A nanobody against a BrnT family toxin

The nanobody covers a largely hydrophobic surface of a bacterial BrnT family toxin, where the target's N-terminus, a helix and several strands meet, with charged residues alongside. All structures and binding outcomes here are computed predictions, not measurements.

Target sequence: MQWEWDDAKNVANTEKHGVSFEEALQVFTDPNGIEKEDLAHSTPKERRFWRTGRLKSGRIVTVVYTLQGDNIRLISAQERRRERREYEQAKKGAKG

Starting nanobody: EVQLVESGGGLVQTGDSLRLSCAASGSSGGFNAAAWFRQAPGKQRELVARVIIIGKTTYADFAKVRFTISRDTAKQTVYLQMSSLRPEDTAVYYCAVKVIFDQYWGQGTQVTVSS

Predicted structure:
């Protein structure tokens, strides 16, 4: 398994959202992270997922990604208000 | 630093089943991928099975029917359930986990399958 992304998209995402794909990988080490499949954009040949987790900086970031064989391809990373609320509510209700 | 401890290996007979365990410690955030590899004497280490963060599994051809990889996230433990063992499955089995860019290896556990 390896992490993949388009370098130009990483630069654009960093400029637009203030988070690089390298930093955003931290959501995948958060045991409290929330994973969802994006059924509206998933196809049988290319499934799309969202993962929301906390960075070391404390920011709560949602990463959109697809599977490329056994590799994970990052599409975007940003703070999203709804997903942050879900993350914070789940932590309070689950005790953490 | 992540430390991995394999257990569950041993001497068994052809047709037996065996479950290997790999306990991860020192990881506060969990791991993104876990895998079992094996290495027989005089051969290169080869992938047996891998599981990634969404539960997607990948198996070597020899393992697809007879082996099952799984993980228990709460215990940070990875398992390899081996069934219908054959003498050619004799090897040292290694657990590996990946945390972002870092890959960690266990010490290995010997599995010996007699005819």
């Amino acid at each position: 398994m390896q992490w993949e992304w388009d370098d130009a998209k990483n630069v654009a995402n960093t400029e637009k959202h203030g988070v690089s794909f390298e930093e955003a990988l931290q959501v995948f080490t958060d045991p409290n992270g929330i994973e969802k499949e994006d059924l509206a954009h998933s196809t049988p040949k290319e499934r799309r997922f969202w993962r929301t987790g906390r960075l070391k900086s404390g920011r709560i970031v949602t990463v959109v990604y697809t599977l490329q064989g056994d590799n994970i391809r990052l599409i975007s990373a940003q703070e999203r208000r709804r997903e942050r609320r879900e993350y914070e509510q789940a932590k309070k209700g689950a005790k953490g | 630093e992540v430390q991995l401890v394999e257990s569950g290996g041993g001497l068994v007979q052809t047709g037996d089943s065996l479950r290997l365990s790999c306990a991860a410690s020192g990881s506060s955030g969990g791991f993104n991928a876990a895998a079992w590899f094996r290495q027989a004497p005089g051969k290169q280490r080869e992938l047996v099975a891998r599981v990634i963060i969404i539960g997607k599994t990948t198996y070597a051809d020899f393992a697809k029917v007879r082996f099952t990889i799984s993980r228990d996230t709460a215990k940070q433990t990875v398992y390899l359930q081996m069934s219908s063992l054959r003498p050619e499955d004799t090897a040292v089995y290694y657990c590996a986990v990946k945390v972002i860019f870092d890959q960690y290896w266990g010490q290995g556990t010997q599995v010996t399958v007699s005819s």

Numbering runs sequentially along each chain, without an antibody scheme. At the start, the binder's CDR1 loop meets target Trp3 and Phe28, CDR2 reaches from target Phe28 across Leu67 to Asp70, and CDR3 covers target Met1, Trp3, Leu25 and Thr29. Each mutant is compared with the parent sequence, the best design so far, which stays unchanged unless stated otherwise.

Problem: True or false: replacing binder glycine 29 with threonine, isoleucine 54 with tryptophan and lysine 98 with threonine would improve binding.

Solution: False, the mutant is predicted to underperform badly. In the parent, binder Gly29 grazes the target, Ile54 rests against target Glu35, Phe49 and Leu67, and binder Lys98 hydrogen-bonds to the target's Met1 backbone. The mutant has no reliable pose. Tryptophan may crowd its site or threonine 98 may fall short, but no replacement is isolated.

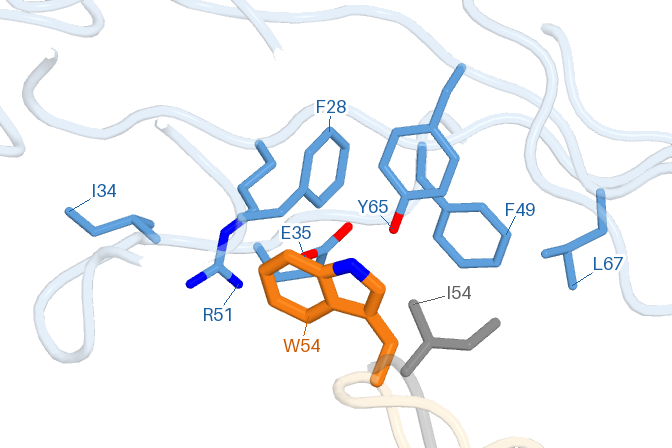
Isoleucine 54 to tryptophan, overlaid on the parent pose near target Glu35, Phe49 and Leu67, with the old side chain gray, the new orange and the target blue. Dashes in these pictures mark polar contacts in a single prediction; the description keeps to bonds found in a majority of the models.

Problem: What is the expected effect of binder isoleucine 53 to tyrosine?

Solution: It is expected to diminish binding greatly. Binder Ile53 sits among target Phe28, Tyr65 and Ile72, whereas the mutant cannot be placed with confidence. This hydrophobic pocket may be a poor home for a hydroxyl group.

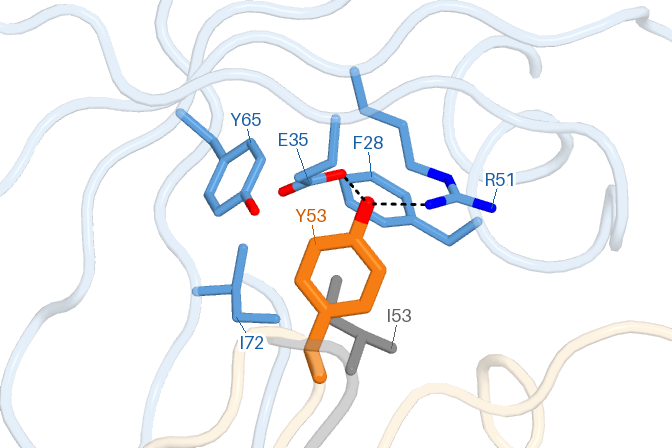
Isoleucine 53 to tyrosine, with target Phe28, Tyr65 and Ile72.

Problem: Does binder arginine 50 to threonine, with lysine 56 to arginine, raise binding?

Solution: It doesn't; it lowers predicted binding. Both original residues form salt bridges with target Asp70, and binder Lys56 also contacts target Leu67 and the Gly69 backbone. No dependable pose emerges, and either replacement could be disturbing this arrangement.

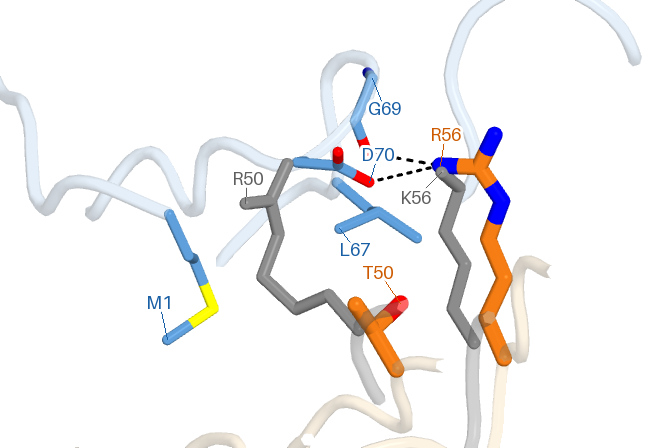
Lysine 56 to arginine and arginine 50 to threonine, with target Leu67, Gly69 and Asp70.

Problem: With isoleucine 53 to phenylalanine, does the binder hold on any differently?

Solution: Yes, it is predicted to hold on better. The ring keeps target Phe28, Tyr65 and Ile72 and adds Met1 and Trp3, although binder Thr58 stops packing against target Asp70. Phenylalanine probably fills the pocket more fully, without the cost of burying tyrosine's hydroxyl. This mutant becomes the parent sequence.

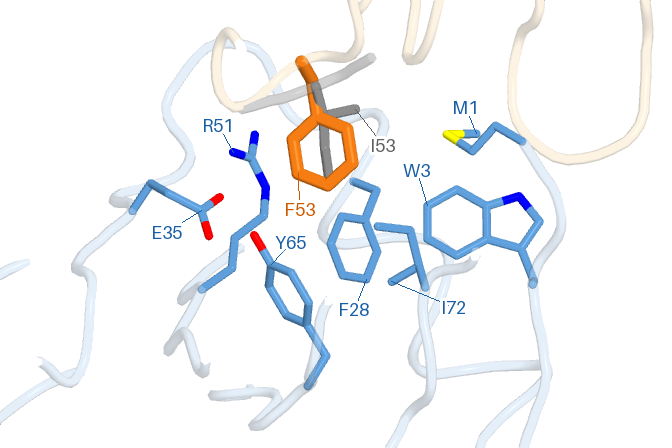
Isoleucine 53 to phenylalanine, with target Met1, Trp3, Phe28, Tyr65 and Ile72.

Problem: Is binder glycine 30 to alanine, with arginine 50 to glutamine, an upgrade?

Solution: Yes, it is a predicted upgrade. Binder Gly30 has no lasting contact, whereas Ala30 forms a backbone-to-backbone hydrogen bond with target Thr29, perhaps because alanine steadies the loop. At binder position 50, a hydrogen bond replaces the salt bridge to target Asp70. The effects are not separated here, and both replacements carry forward.

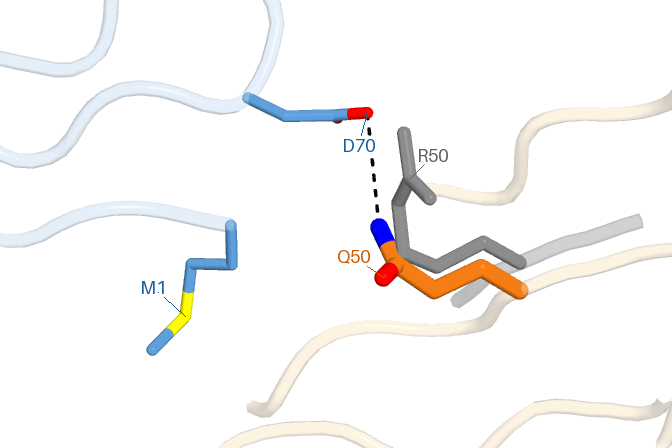
Arginine 50 to glutamine, with target Met1 and Asp70.

Problem: Are binder lysine 56 to glutamate and phenylalanine 101 to isoleucine tolerated together?

Solution: No, much predicted affinity is lost. Binder position 56 switches its salt bridge from target Asp70 to Arg47, and binder Ile101 only brushes target Trp3 and Leu25, which the ring packs against. Lost packing and a negative charge near Asp70 may both contribute, despite added contact between binder Ala30 and target Thr29.

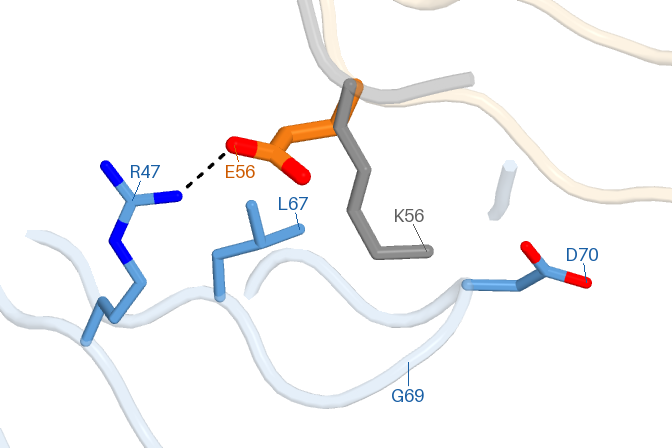
Lysine 56 to glutamate, with target Arg47 and Asp70.

Problem: True or false: a binder with asparagine 32 to valine and isoleucine 100 to asparagine would outperform the parent sequence.

Solution: False, its computed binding is far weaker, and its placement uncertain. Binder Asn32 hydrogen-bonds to the target's Phe28 backbone, which a valine side chain cannot do. Binder Ile100 lies against target Leu25 and Thr29, where asparagine may be too polar. Either loss could matter.

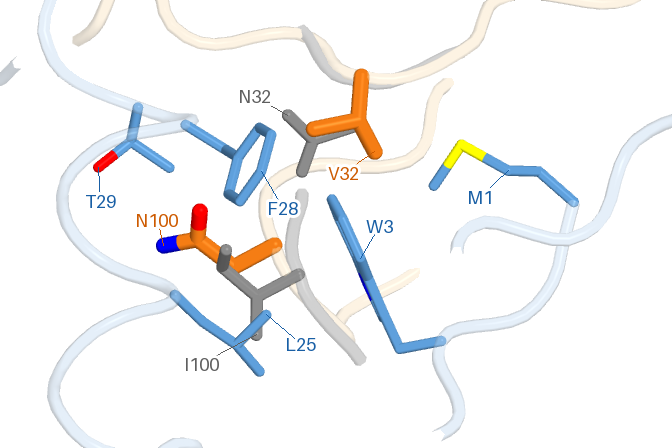
Asparagine 32 to valine and isoleucine 100 to asparagine, overlaid on the parent pose near target Trp3, Leu25, Phe28 and Thr29.

Problem: In brief, how should binder glycine 55 to asparagine affect binding?

Solution: It is expected to diminish binding sharply. Contacts do not explain this, since binder Gly55 has no consistent partner and the mutant no convincing pose. The loop may need backbone angles that glycine adopts most easily.

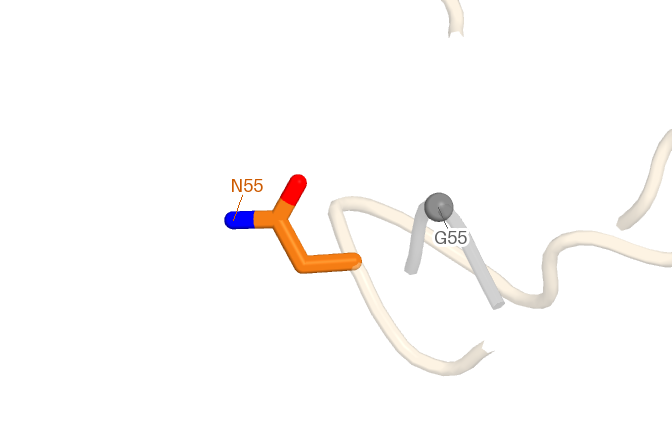
Glycine 55 to asparagine, with no target residue near enough to draw.

Problem: Does binder isoleucine 52 to valine raise binding?

Solution: It doesn't; modelled binding drops steeply. Binder Ile52 nestles against target Met1 and Leu67, while the mutant finds no secure position. Valine is just one carbon smaller, which suggests that this site needs a close fit.

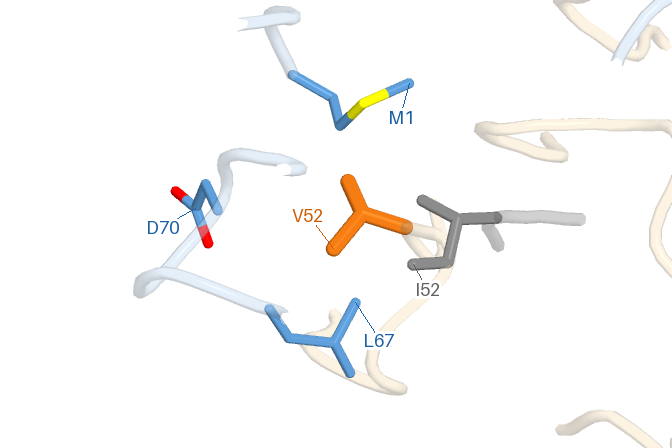
Isoleucine 52 to valine, with target Met1, Leu67 and Asp70.

Problem: With glycine 29 to alanine, isoleucine 100 to leucine and phenylalanine 101 to tyrosine, does the binder's hold change?

Solution: Yes, its predicted hold improves. Binder Leu100 keeps the backbone hydrogen bond to target Trp3 and the contacts with Leu25 and Thr29, and now packs against Trp3 too. Binder Tyr101 preserves the ring's contacts, and Ala29 stays marginal. Binder Ala30 and Lys56 gain packing with target Thr29 and Leu67, respectively, while binder Ala33 loses target Met1. Leucine's shape may help, but the credit belongs to the set, which enters the parent sequence.

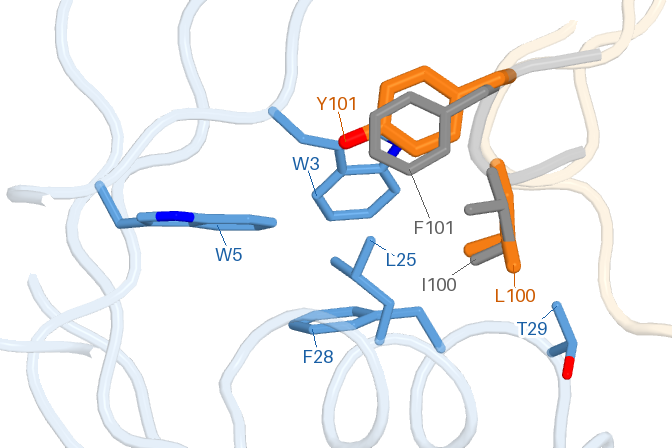
Isoleucine 100 to leucine and phenylalanine 101 to tyrosine, with target Trp3, Leu25 and Thr29.

Problem: Is binder glutamine 50 to arginine, with glycine 55 to asparagine, an upgrade?

Solution: No, it is a large predicted downgrade. Binder position 50 loses its faint contacts, and Asn55 merely skims target Arg47. Nearby packing rearranges: binder Ile52 and Ile54 leave target Leu67, and binder Phe53 trades target Met1 for Leu67. Given its earlier result alone, Asn55 is the likelier cause.

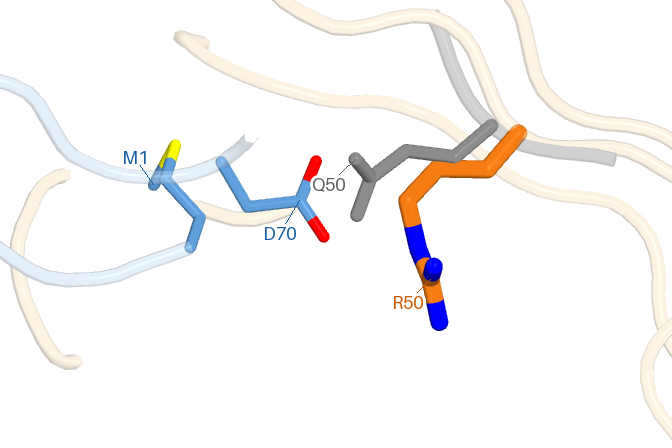
Glutamine 50 to arginine, with target Met1 and Asp70.

Problem: Does the binder tolerate alanine 30 to glutamine, isoleucine 54 to asparagine and leucine 100 to tryptophan?

Solution: No, computed affinity falls heavily, with no trustworthy pose. All three original side chains supply nonpolar packing. Asparagine may suit target Phe49 and Leu67 poorly, and the larger residues may crowd target Thr29, but these effects cannot be separated.

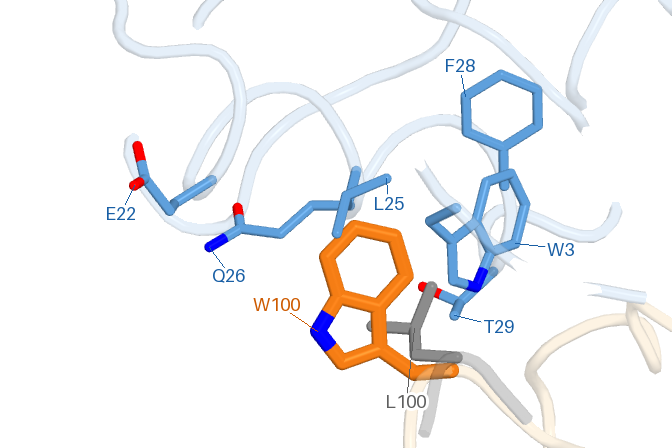
Leucine 100 to tryptophan, overlaid on the parent pose near target Trp3, Leu25 and Thr29.

Problem: True or false: a binder with alanine 29 to asparagine, alanine 30 to phenylalanine and tyrosine 101 to tryptophan would outperform the parent sequence.

Solution: False, it is predicted to do far worse. The pose shifts, with binder Asn29 hydrogen-bonding to target Pro31, Gly33 and Arg51, and binder Phe30 reaching target Trp3, Phe28, Glu35, Arg51 and Tyr65. Binder Trp101 keeps tyrosine's partners. However, binder position 30 loses its bond to target Thr29, and binder Asn32 and Phe53 lose their hold on target Phe28. The new contacts appear to displace more valuable ones.

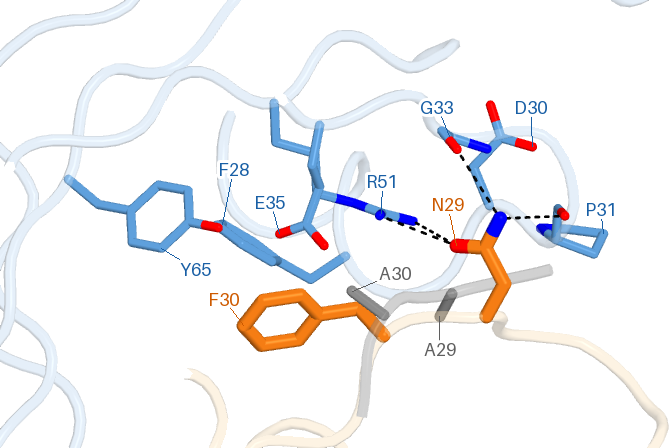
Alanine 30 to phenylalanine and alanine 29 to asparagine, with the parent overlaid on the new pose near target Phe28, Pro31, Arg51 and Tyr65.

Problem: What effect is expected from binder alanine 30 to leucine, phenylalanine 53 to lysine and leucine 100 to histidine?

Solution: Binding is expected to weaken greatly, and no clear pose remains. Lysine would put a charge in the hydrophobic pocket that binder Phe53 fills, a plausible cause, though the other replacements may also disrupt packing around target Thr29.

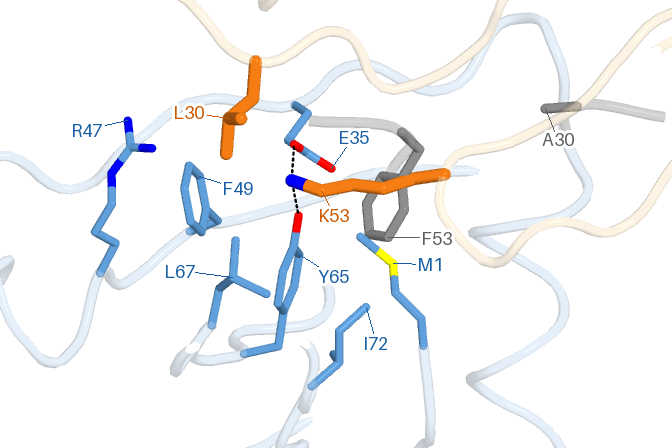
Phenylalanine 53 to lysine and alanine 30 to leucine, with target Glu35, Phe49, Tyr65 and Ile72.

Problem: Does binder glutamine 50 to arginine, by itself, raise binding?

Solution: It doesn't; predicted binding is about flat. Either side chain only grazes target Asp70. Binder Val99 gains contact with target Thr29, while binder Lys56 loses target Leu67. Position 50 seems to contribute little here, which suggests that Ala30 drives their earlier joint gain. The parent sequence keeps Gln50.

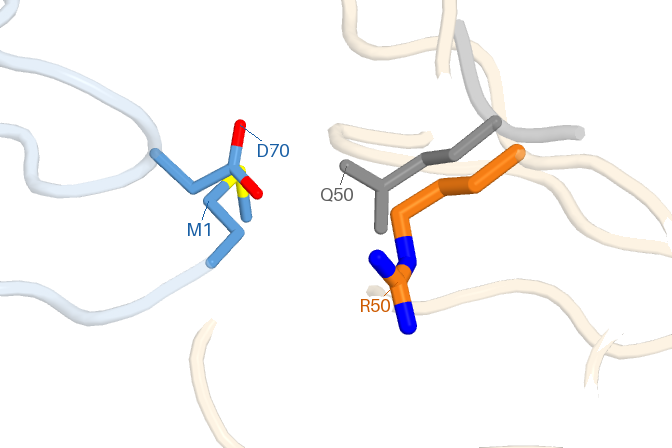
Glutamine 50 to arginine, beside target Met1 and Asp70.

Problem: With only glycine 55 to asparagine in the current parent sequence, does the binder hold on differently?

Solution: Yes, it is predicted to lose much of its hold. Binder Gly55 still lacks a stable target contact, and the mutant cannot be reliably positioned. The repeated result supports a role for glycine in shaping CDR2.

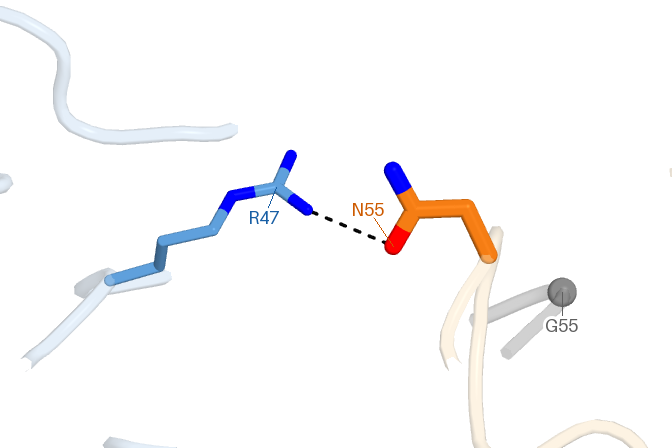
Glycine 55 to asparagine, with target Arg47.

Problem: Is binder lysine 56 to asparagine an upgrade?

Solution: No, it is a severe downgrade in modelled binding, with no settled pose. Binder Lys56 lies along target Leu67, hydrogen-bonds to the Gly69 backbone and pairs with Asp70. Asparagine is neutral and probably too short to do the same work.

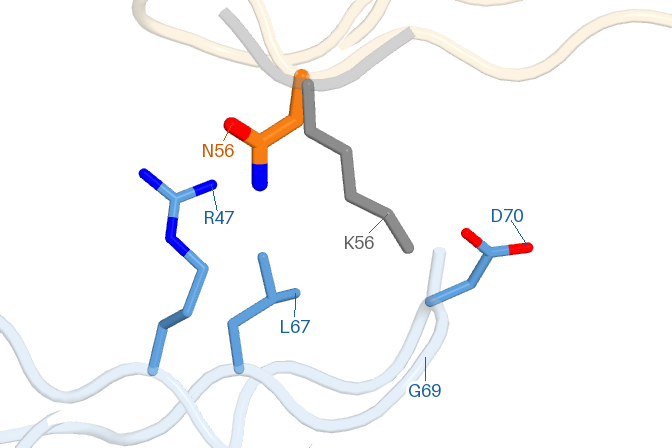
Lysine 56 to asparagine, overlaid on the parent pose near target Leu67, Gly69 and Asp70.

The best design overall carries glycine 29 to alanine, glycine 30 to alanine, arginine 50 to glutamine, isoleucine 53 to phenylalanine, isoleucine 100 to leucine and phenylalanine 101 to tyrosine. Its predicted binding is far better than the starting nanobody's, and its interface is modelled with moderate confidence.

Final nanobody: EVQLVESGGGLVQTGDSLRLSCAASGSSAAFNAAAWFRQAPGKQRELVAQVIFIGKTTYADFAKVRFTISRDTAKQTVYLQMSSLRPEDTAVYYCAVKVLYDQYWGQGTQVTVSS

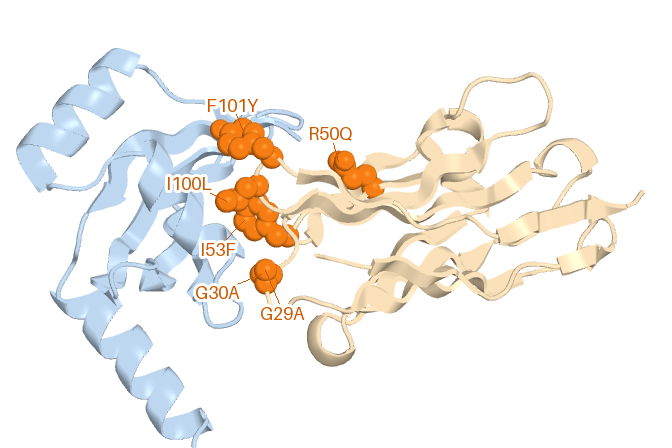
The final complex, with the target pale blue, the binder pale orange and side chains that differ from the start as orange spheres.

The predictions favor a closely fitted hydrophobic center with specific polar contacts around it. In the binder's CDR2, that means phenylalanine at 53 for the pocket at target Phe28, Tyr65 and Ile72, the only gain traced to a single replacement. Isoleucine at 52, glycine at 55 and a long, positive lysine at 56, facing target Asp70, are each worth keeping. Isoleucine at 54 also looks suitable, though it is never varied alone.

Evidence for the other loops comes only from combined replacements. It favors small residues at binder positions 29 and 30, a hydrogen-bonding asparagine at 32, lysine at 98 for the target's Met1 backbone, and leucine at 100 with an aromatic tyrosine at 101 against target Trp3 and Leu25. Binder position 50 accepts glutamine or arginine.

The predictions disfavor a hydroxyl or, less certainly, a charge at binder position 53, along with shortening 52, replacing glycine 55 with asparagine and removing the positive charge at 56. Bulk at 30 also looks risky, even when it creates new contacts.